The binder, a nanobody, covers a strand near the start of its target, along with neighbouring strands and helices that offer aromatic, aliphatic and charged side chains. That target is a RelE/ParE family toxin of a type II toxin-antitoxin system from Holdemanella.

Target sequence: MAYKYLFTDKAQKDLDNILDYLTNHIRNVYAAKSFYVLLNERLALVCDFPESNPIIENRFLGFHEVRKMLIKNYLLYYYVDTDKKTINVLSIRHSLENQEKII

Starting nanobody: QVKLEESGGGLVQAGGSLRLSCAASGSSIIFNIMGWFRQAPGKEREFVADIERIFDATYYADSVKGRFTIYRDNYKNTVYLQMNSLKPEDTAVYYCNAIRDPFSPDYWGQGTQVTVSS

Backbone model:
Amino acid sequence: MAYKYLFTDKAQKDLDNILDYLTNHIRNVYAAKSFYVLLNERLALVCDFPESNPIIENRFLGFHEVRKMLIKNYLLYYYVDTDKKTINVLSIRHSLENQEKII
Amino acid sequence: QVKLEESGGGLVQAGGSLRLSCAASGSSIIFNIMGWFRQAPGKEREFVADIERIFDATYYADSVKGRFTIYRDNYKNTVYLQMNSLKPEDTAVYYCNAIRDPFSPDYWGQGTQVTVSS
Repeated sequence: MAYKYLFTDKAQKDLDNILDYLTNHIRNVYAAKSFYVLLNERLALVCDFPESNPIIENRFLGFHEVRKMLIKNYLLYYYVDTDKKTINVLSIRHSLENQEKII
Repeated sequence: QVKLEESGGGLVQAGGSLRLSCAASGSSIIFNIMGWFRQAPGKEREFVADIERIFDATYYADSVKGRFTIYRDNYKNTVYLQMNSLKPEDTAVYYCNAIRDPFSPDYWGQGTQVTVSS
């Protein structure tokens, strides 16, 4: 019963912006590739162990508890849908950014 | 208004090959997951294979691993299922399935018949 991850439109845009920033602004293709590979690996682990990352207290999307996962200098926010067996990625933000608008 | 249109089904002898196609039309929506389910008469719909957009990860039902290959044309929002070494038990209606995001219902095609004769 493996879970599958889904990205919201915001999460997809966040990922595209991060990769573009690392590649084109920082001009470090290795950092962009490293983040991409690590993200893939961490999402695979989350699909095997959906509740392995901490919830953010009092942060919900509807009735779903929002969890966070650190990937290098970025926080990935997700919730688990046990009915659909999905890991729903809500956003990815730099860890130094304001985290109040993660959804 | 998004419509999934399957093609490539038909009649084939056991051991043969078919390639199914599913094209999304009616919008430029980028789907998180596109894939295939199948349903034989009197049976429940079962998962066959899918592919996700971010990393091109593929997933297969155990019954088709090594025989079927799923791949995607990202420019045209089309998914393909190459079916090799077909067996009579692969006989079913094959449905394209697409998932846009966590908040939308799944999208389904109308189905295409695959019949494998012995």

All structures and outcomes here are computed predictions, and no affinity is measured. Numbering runs sequentially along each chain, without an antibody scheme. Each candidate mutates the binder and is compared with the parent sequence, the best design so far.

Binder D50, in CDR2, forms a salt bridge with target K4. Does D to K at position 50 strengthen binding?

Result: No, predicted binding gets weaker. No reliable pose emerges, plausibly because two positive charges now face each other.

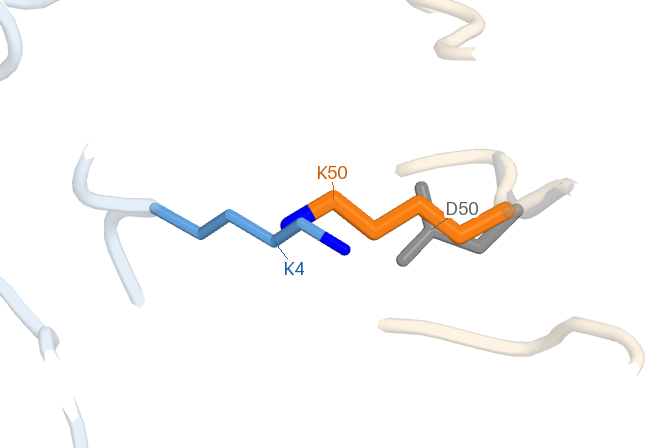
D to K at position 50 near target K4, overlaid on the parent's pose, with the old side chain gray, the new orange and target residues blue. These views use one predicted model apiece and draw its polar contacts as dashes; the text follows the consensus of the predictions, so the two can differ.

I54, in CDR2, rests against target F7, and its backbone hydrogen-bonds to target Y36. Is I to V at position 54 likely to strengthen binding?

Result: No, it is predicted to weaken it. The pose is uncertain; valine, one carbon smaller, may fill the space less well.

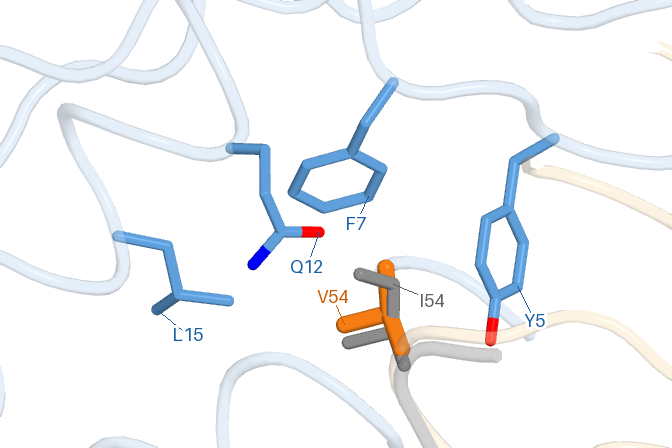
I to V at position 54, with target Y5, F7, Q12 and L15.

D101, in CDR3, sits near the like charge of target D9. Would D to H at position 101 bind better or worse than the parent?

Result: Worse, by prediction, with no dependable pose. Removing an apparent repulsion is not enough, and the contacts do not explain why.

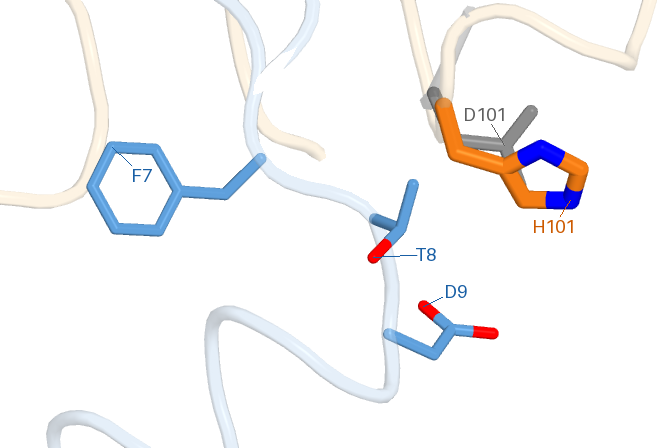
D to H at position 101, with target F7, T8 and D9.

What is the verdict on D to G at position 50, the partner of target K4?

Result: Unfavorable, with weaker predicted binding and an unresolved pose. Glycine cannot form the salt bridge and may loosen the binder's own structure.

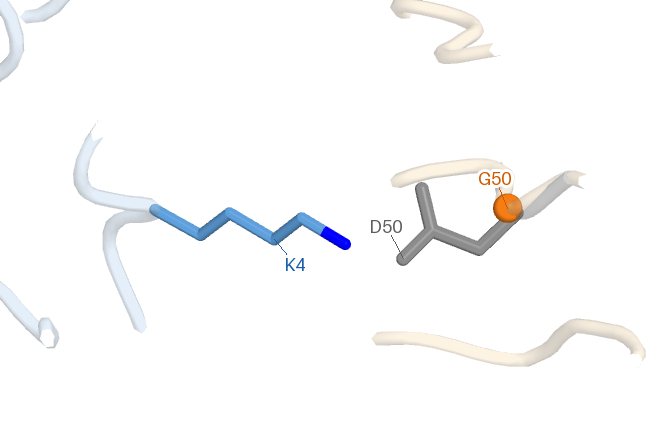
D to G at position 50, overlaid on the parent's pose near target K4.

P102, in CDR3, nestles against target L6, T8 and N88. Does P to H at position 102 strengthen binding?

Result: No, modelled binding gets weaker, and the placement is unreliable. Proline's compact ring probably both fits this spot and stiffens the loop.

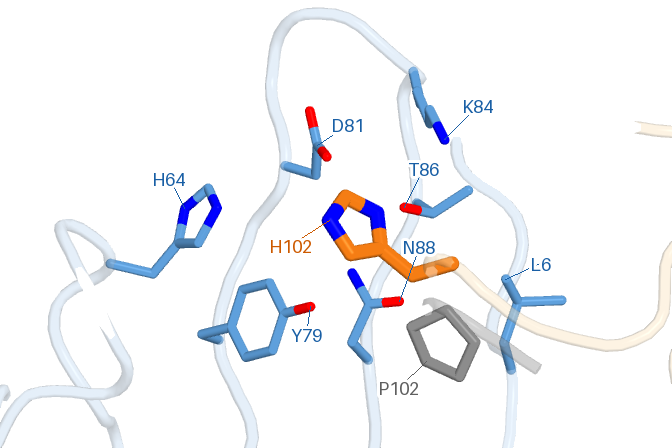
P to H at position 102, with target residues including L6, Y79 and N88.

In CDR2, E52 touches and hydrogen-bonds to target Y5, while I54 meets target F7 and Y36. Is E to R at position 52, together with I to V at position 54, likely to strengthen binding?

Result: Yes, the prediction improves, and this becomes the parent sequence. R52 lies against target K4, V54 touches F7, and the backbone bond to Y36 now comes from binder F55. Since valine alone fares worse, the gain points to arginine, whose long hydrocarbon stem may pack along the lysine despite their like charges.

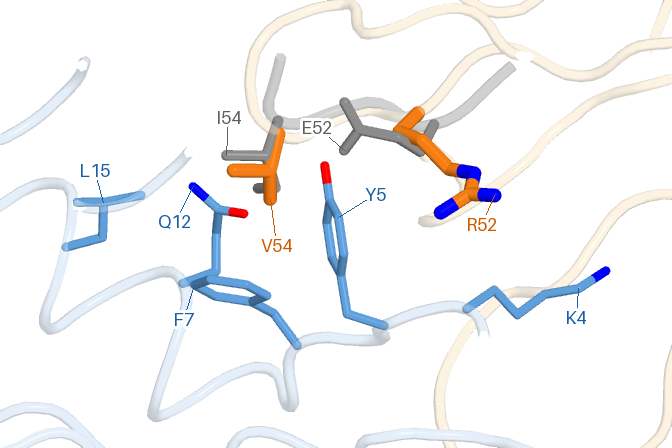
E to R at position 52 and I to V at position 54, with target K4, Y5 and F7.

P102 now also makes a backbone hydrogen bond to target K84, besides touching L6, T8 and N88. Would P to D at position 102 bind better or worse?

Result: Much worse, by prediction, with no trustworthy pose. Aspartate gives up the rigid ring and may force a charge against target L6.

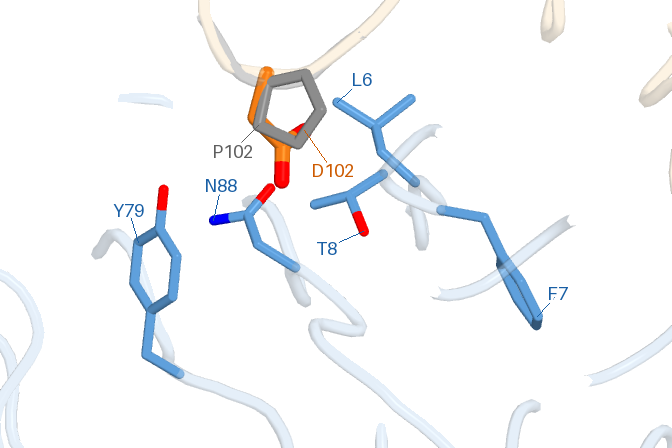
P to D at position 102, overlaid on the parent's pose near target L6, T8 and N88.

In this parent, D50 only grazes target K4. What is the verdict on D to F at position 50?

Result: Strongly unfavorable for predicted binding, and the pose is uncertain. Even with little direct contact, a small acid may suit the space between target K4 and binder R52 better than a bulky ring.

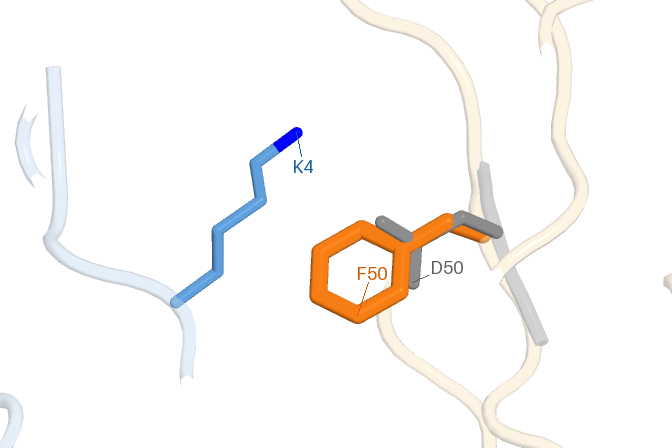
D to F at position 50, overlaid on the parent's pose near target K4.

N32, in CDR1, touches target L6 and hydrogen-bonds to the backbone of F7. Does N to L at position 32 strengthen binding?

Result: No, predicted binding gets far weaker, with no settled pose. Leucine is similar in size, but its side chain cannot make that hydrogen bond.

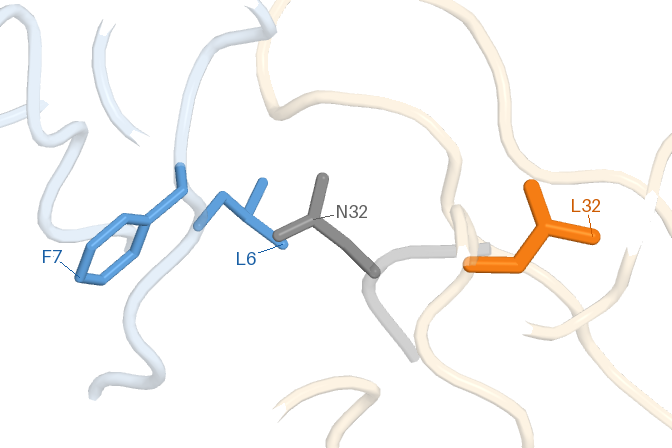
N to L at position 32, overlaid on the parent's pose near target L6 and F7.

Given those same contacts with target L6 and F7, is N to Q at position 32 likely to strengthen binding?

Result: Yes, it is predicted to, and Q32 is carried forward. It keeps the hydrogen bond and L6 contact while also leaning on target F7. Binder R52 gains contact with target Y5, and P102 with F7. The longer side chain probably adds packing without sacrificing the amide.

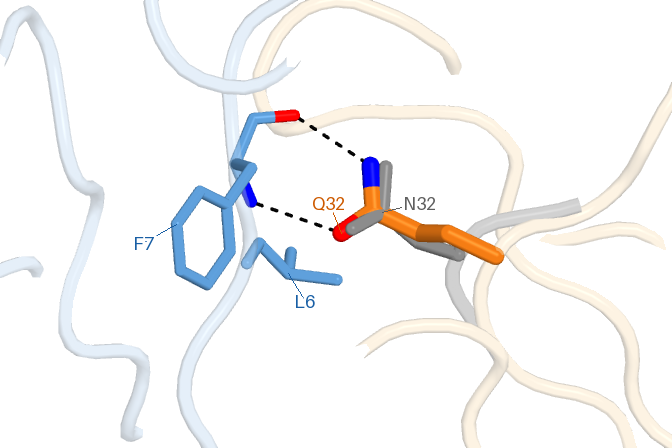
N to Q at position 32, with target L6 and F7.

F103, in CDR3, covers target T8 and L61. Would F to A at position 103 bind better or worse?

Result: Much worse in the model, which cannot place the binder reliably. A methyl group presumably leaves this partly hydrophobic patch uncovered.

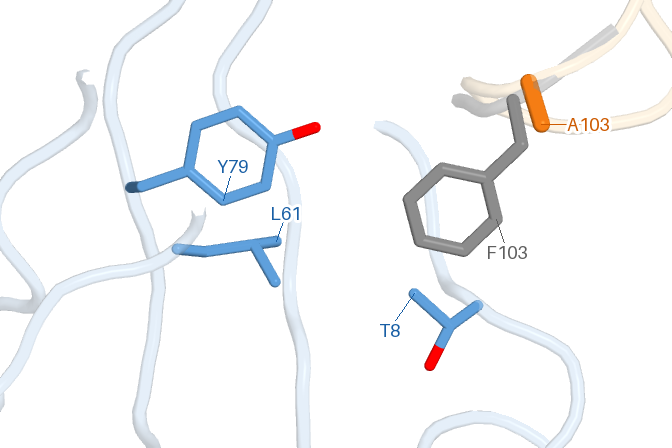
F to A at position 103, with target T8, L61 and Y79.

F55, in CDR2, sits among target Y5, Y36, L39, N40 and L43, with its backbone bonded to Y36. What is the verdict on F to M at position 55?

Result: Strongly unfavorable, with far weaker predicted binding. Methionine touches only target Y36 and N40. Binder V54 picks up target Y5, Y36 and N40, while R52 loses Y5. A flexible chain seems a poor substitute for the ring that reaches both leucines.

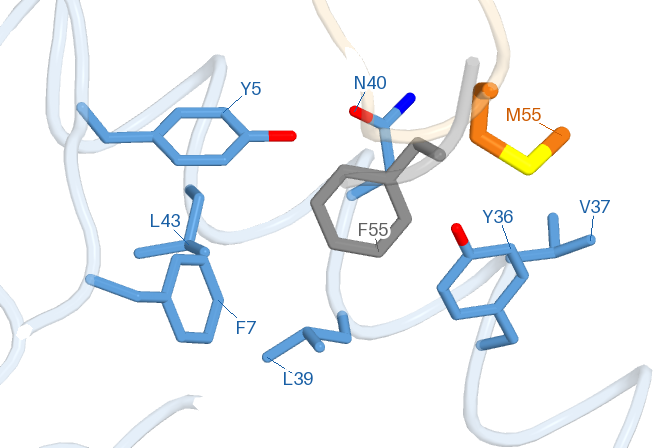
F to M at position 55, with target Y5, Y36, L39, N40 and L43.

V54 touches target F7. Does V to I at position 54 strengthen binding?

Result: Yes, predicted binding strengthens, and the restored isoleucine joins R52 and Q32 in the parent sequence. It contacts target F7 and Q12, and its backbone hydrogen-bonds to Y5. The extra carbon probably improves the fit, as the earlier single mutation suggests.

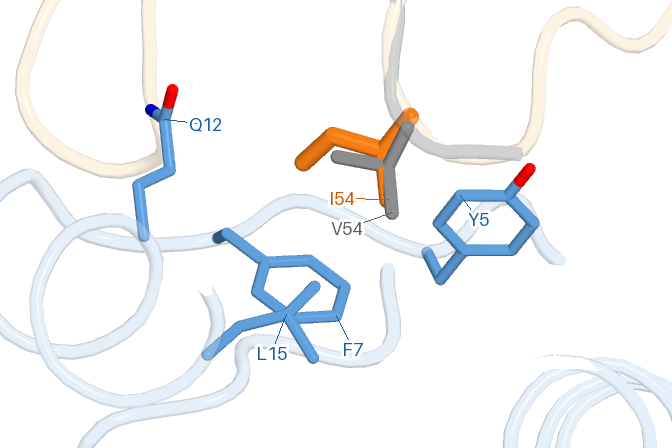
V to I at position 54, with target Y5, F7, Q12 and L15.

Y59, in CDR2, brushes target Y5, and I99, in CDR3, rests on target L6. Is Y to F at position 59, together with I to V at position 99, likely to strengthen binding?

Result: No, it is predicted to weaken it greatly, leaving the pose uncertain. Either the lost hydroxyl or the smaller side chain could matter; this pair cannot separate them.

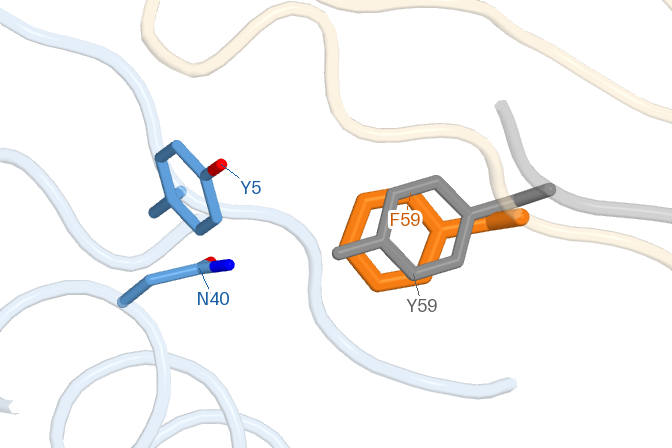
Y to F at position 59, with target Y5 and N40.

I54 contacts target F7 and Q12 and bonds to Y5 through its backbone. Would I to L at position 54 bind better or worse?

Result: Worse, by prediction. Leucine keeps the backbone bond and touches target Y5, F7, L15 and Y36, but not Q12. Binder F47 reaches target M1, while R52 loses Y5. Broader contact need not mean better fit, and isoleucine's branching near the backbone may matter.

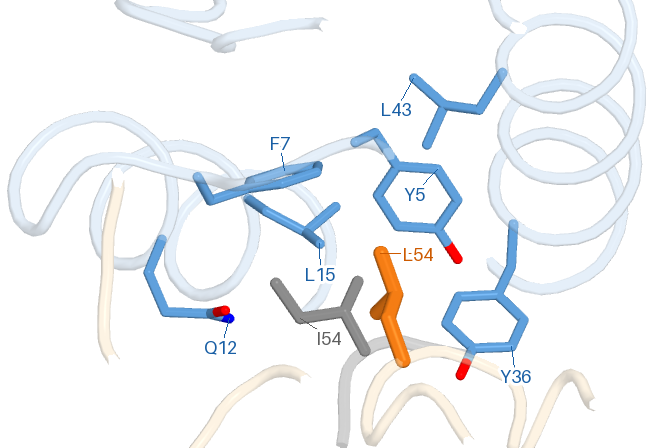
I to L at position 54, with target Y5, F7, Q12, L15 and Y36.

What is the verdict on Y to H at position 59, where the tyrosine only skims target Y5?

Result: Unfavorable, with weaker predicted binding. Histidine makes no consistent target contact. Binder R52 gains a hydrogen bond to the target's Y5 backbone and I54 meets Y36, but I33 loses target K4 and L6, and R52 loses K4. Tyrosine may help position its neighbours.

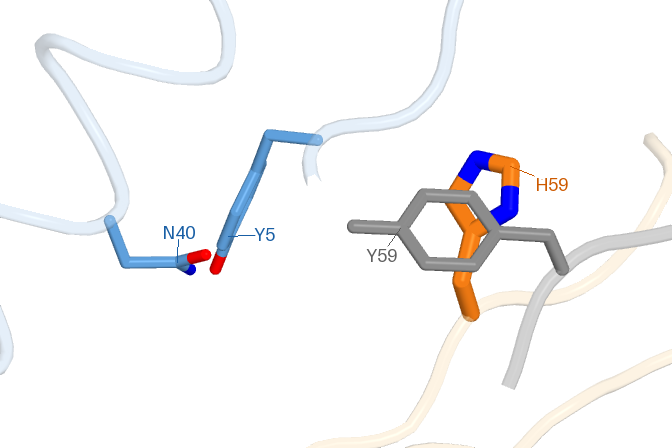
Y to H at position 59, with target Y5 and N40.

F55 lies between target Y5 and the helix bearing Y36, L39, N40 and L43. Does F to Y at position 55 strengthen binding?

Result: No, predicted binding gets far weaker. Tyrosine keeps the backbone bond and touches target Y36, V37 and N40, but misses Y5 and both leucines. Binder R53 and I54 gain contacts with Y36, yet I54 loses Y5 and Q12, and F103 loses L61. The hydroxyl probably cannot fit the hydrophobic pocket, displacing the ring.

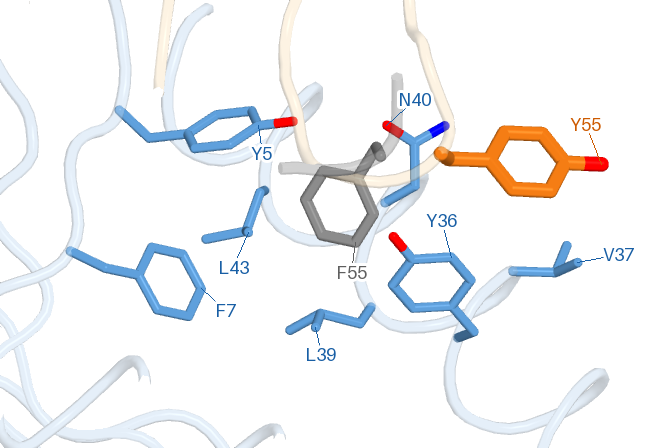
F to Y at position 55, with target Y5, Y36, V37, L39, N40 and L43.

Is I to R at position 54, where isoleucine meets target Y5, F7 and Q12, likely to strengthen binding?

Result: No, a large loss is predicted, with no credible pose. A long, charged side chain probably suits this largely nonpolar site poorly.

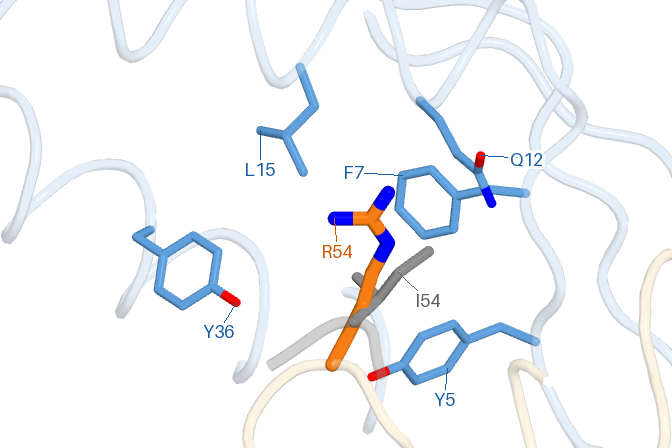
I to R at position 54, with target Y5, F7, Q12, L15 and Y36.

R100, in CDR3, forms a salt bridge with target D9. Would R to H at position 100 bind better or worse?

Result: Worse, by prediction. Histidine holds no stable target contact, probably because it is shorter and mostly uncharged.

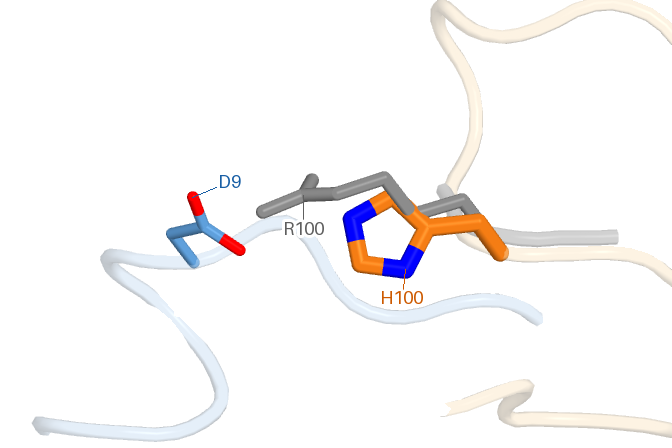
R to H at position 100, with target D9.

The best design overall carries N to Q at position 32 and E to R at position 52, with isoleucine restored at 54. Its predicted binding is far better than the start's, and its interface is modelled with confidence.

Final sequence: QVKLEESGGGLVQAGGSLRLSCAASGSSIIFQIMGWFRQAPGKEREFVADIRRIFDATYYADSVKGRFTIYRDNYKNTVYLQMNSLKPEDTAVYYCNAIRDPFSPDYWGQGTQVTVSS

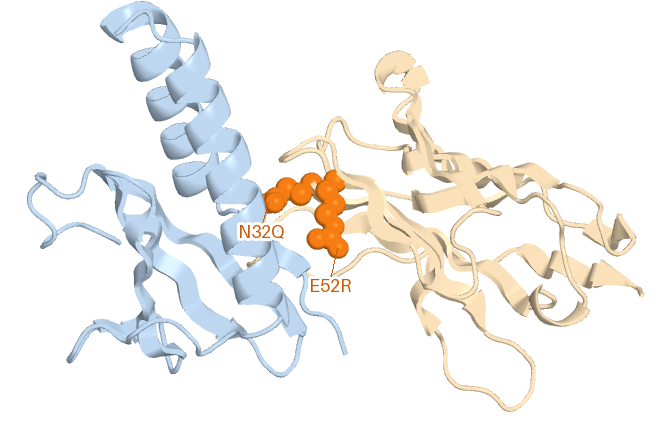
The final complex, with the target pale blue, the binder pale orange and side chains differing from the start as orange spheres.

What does this target want from a binder? Along its strand from K4 to F7, the predictions favor glutamine at binder position 32 to bond to the backbone, arginine at 52 against K4 and Y5, and isoleucine at 54 against F7. They favor phenylalanine at 55 reaching target L39 and L43, proline at 102 against L6, and phenylalanine at 103 over T8 and L61. Binder I33 and I99 also cover L6, though neither is tested alone. Charge pairs complete the interface: binder D50 with target K4, and binder R100 with target D9.

The predictions discourage breaking those pairs, removing the amide at 32, shrinking 103, or placing charge at 54 or 102. They also caution against seemingly mild swaps, such as valine or leucine at 54 and tyrosine or methionine at 55, and against assuming that binder Y59 or D101 is expendable because its contacts look faint or unfavorable.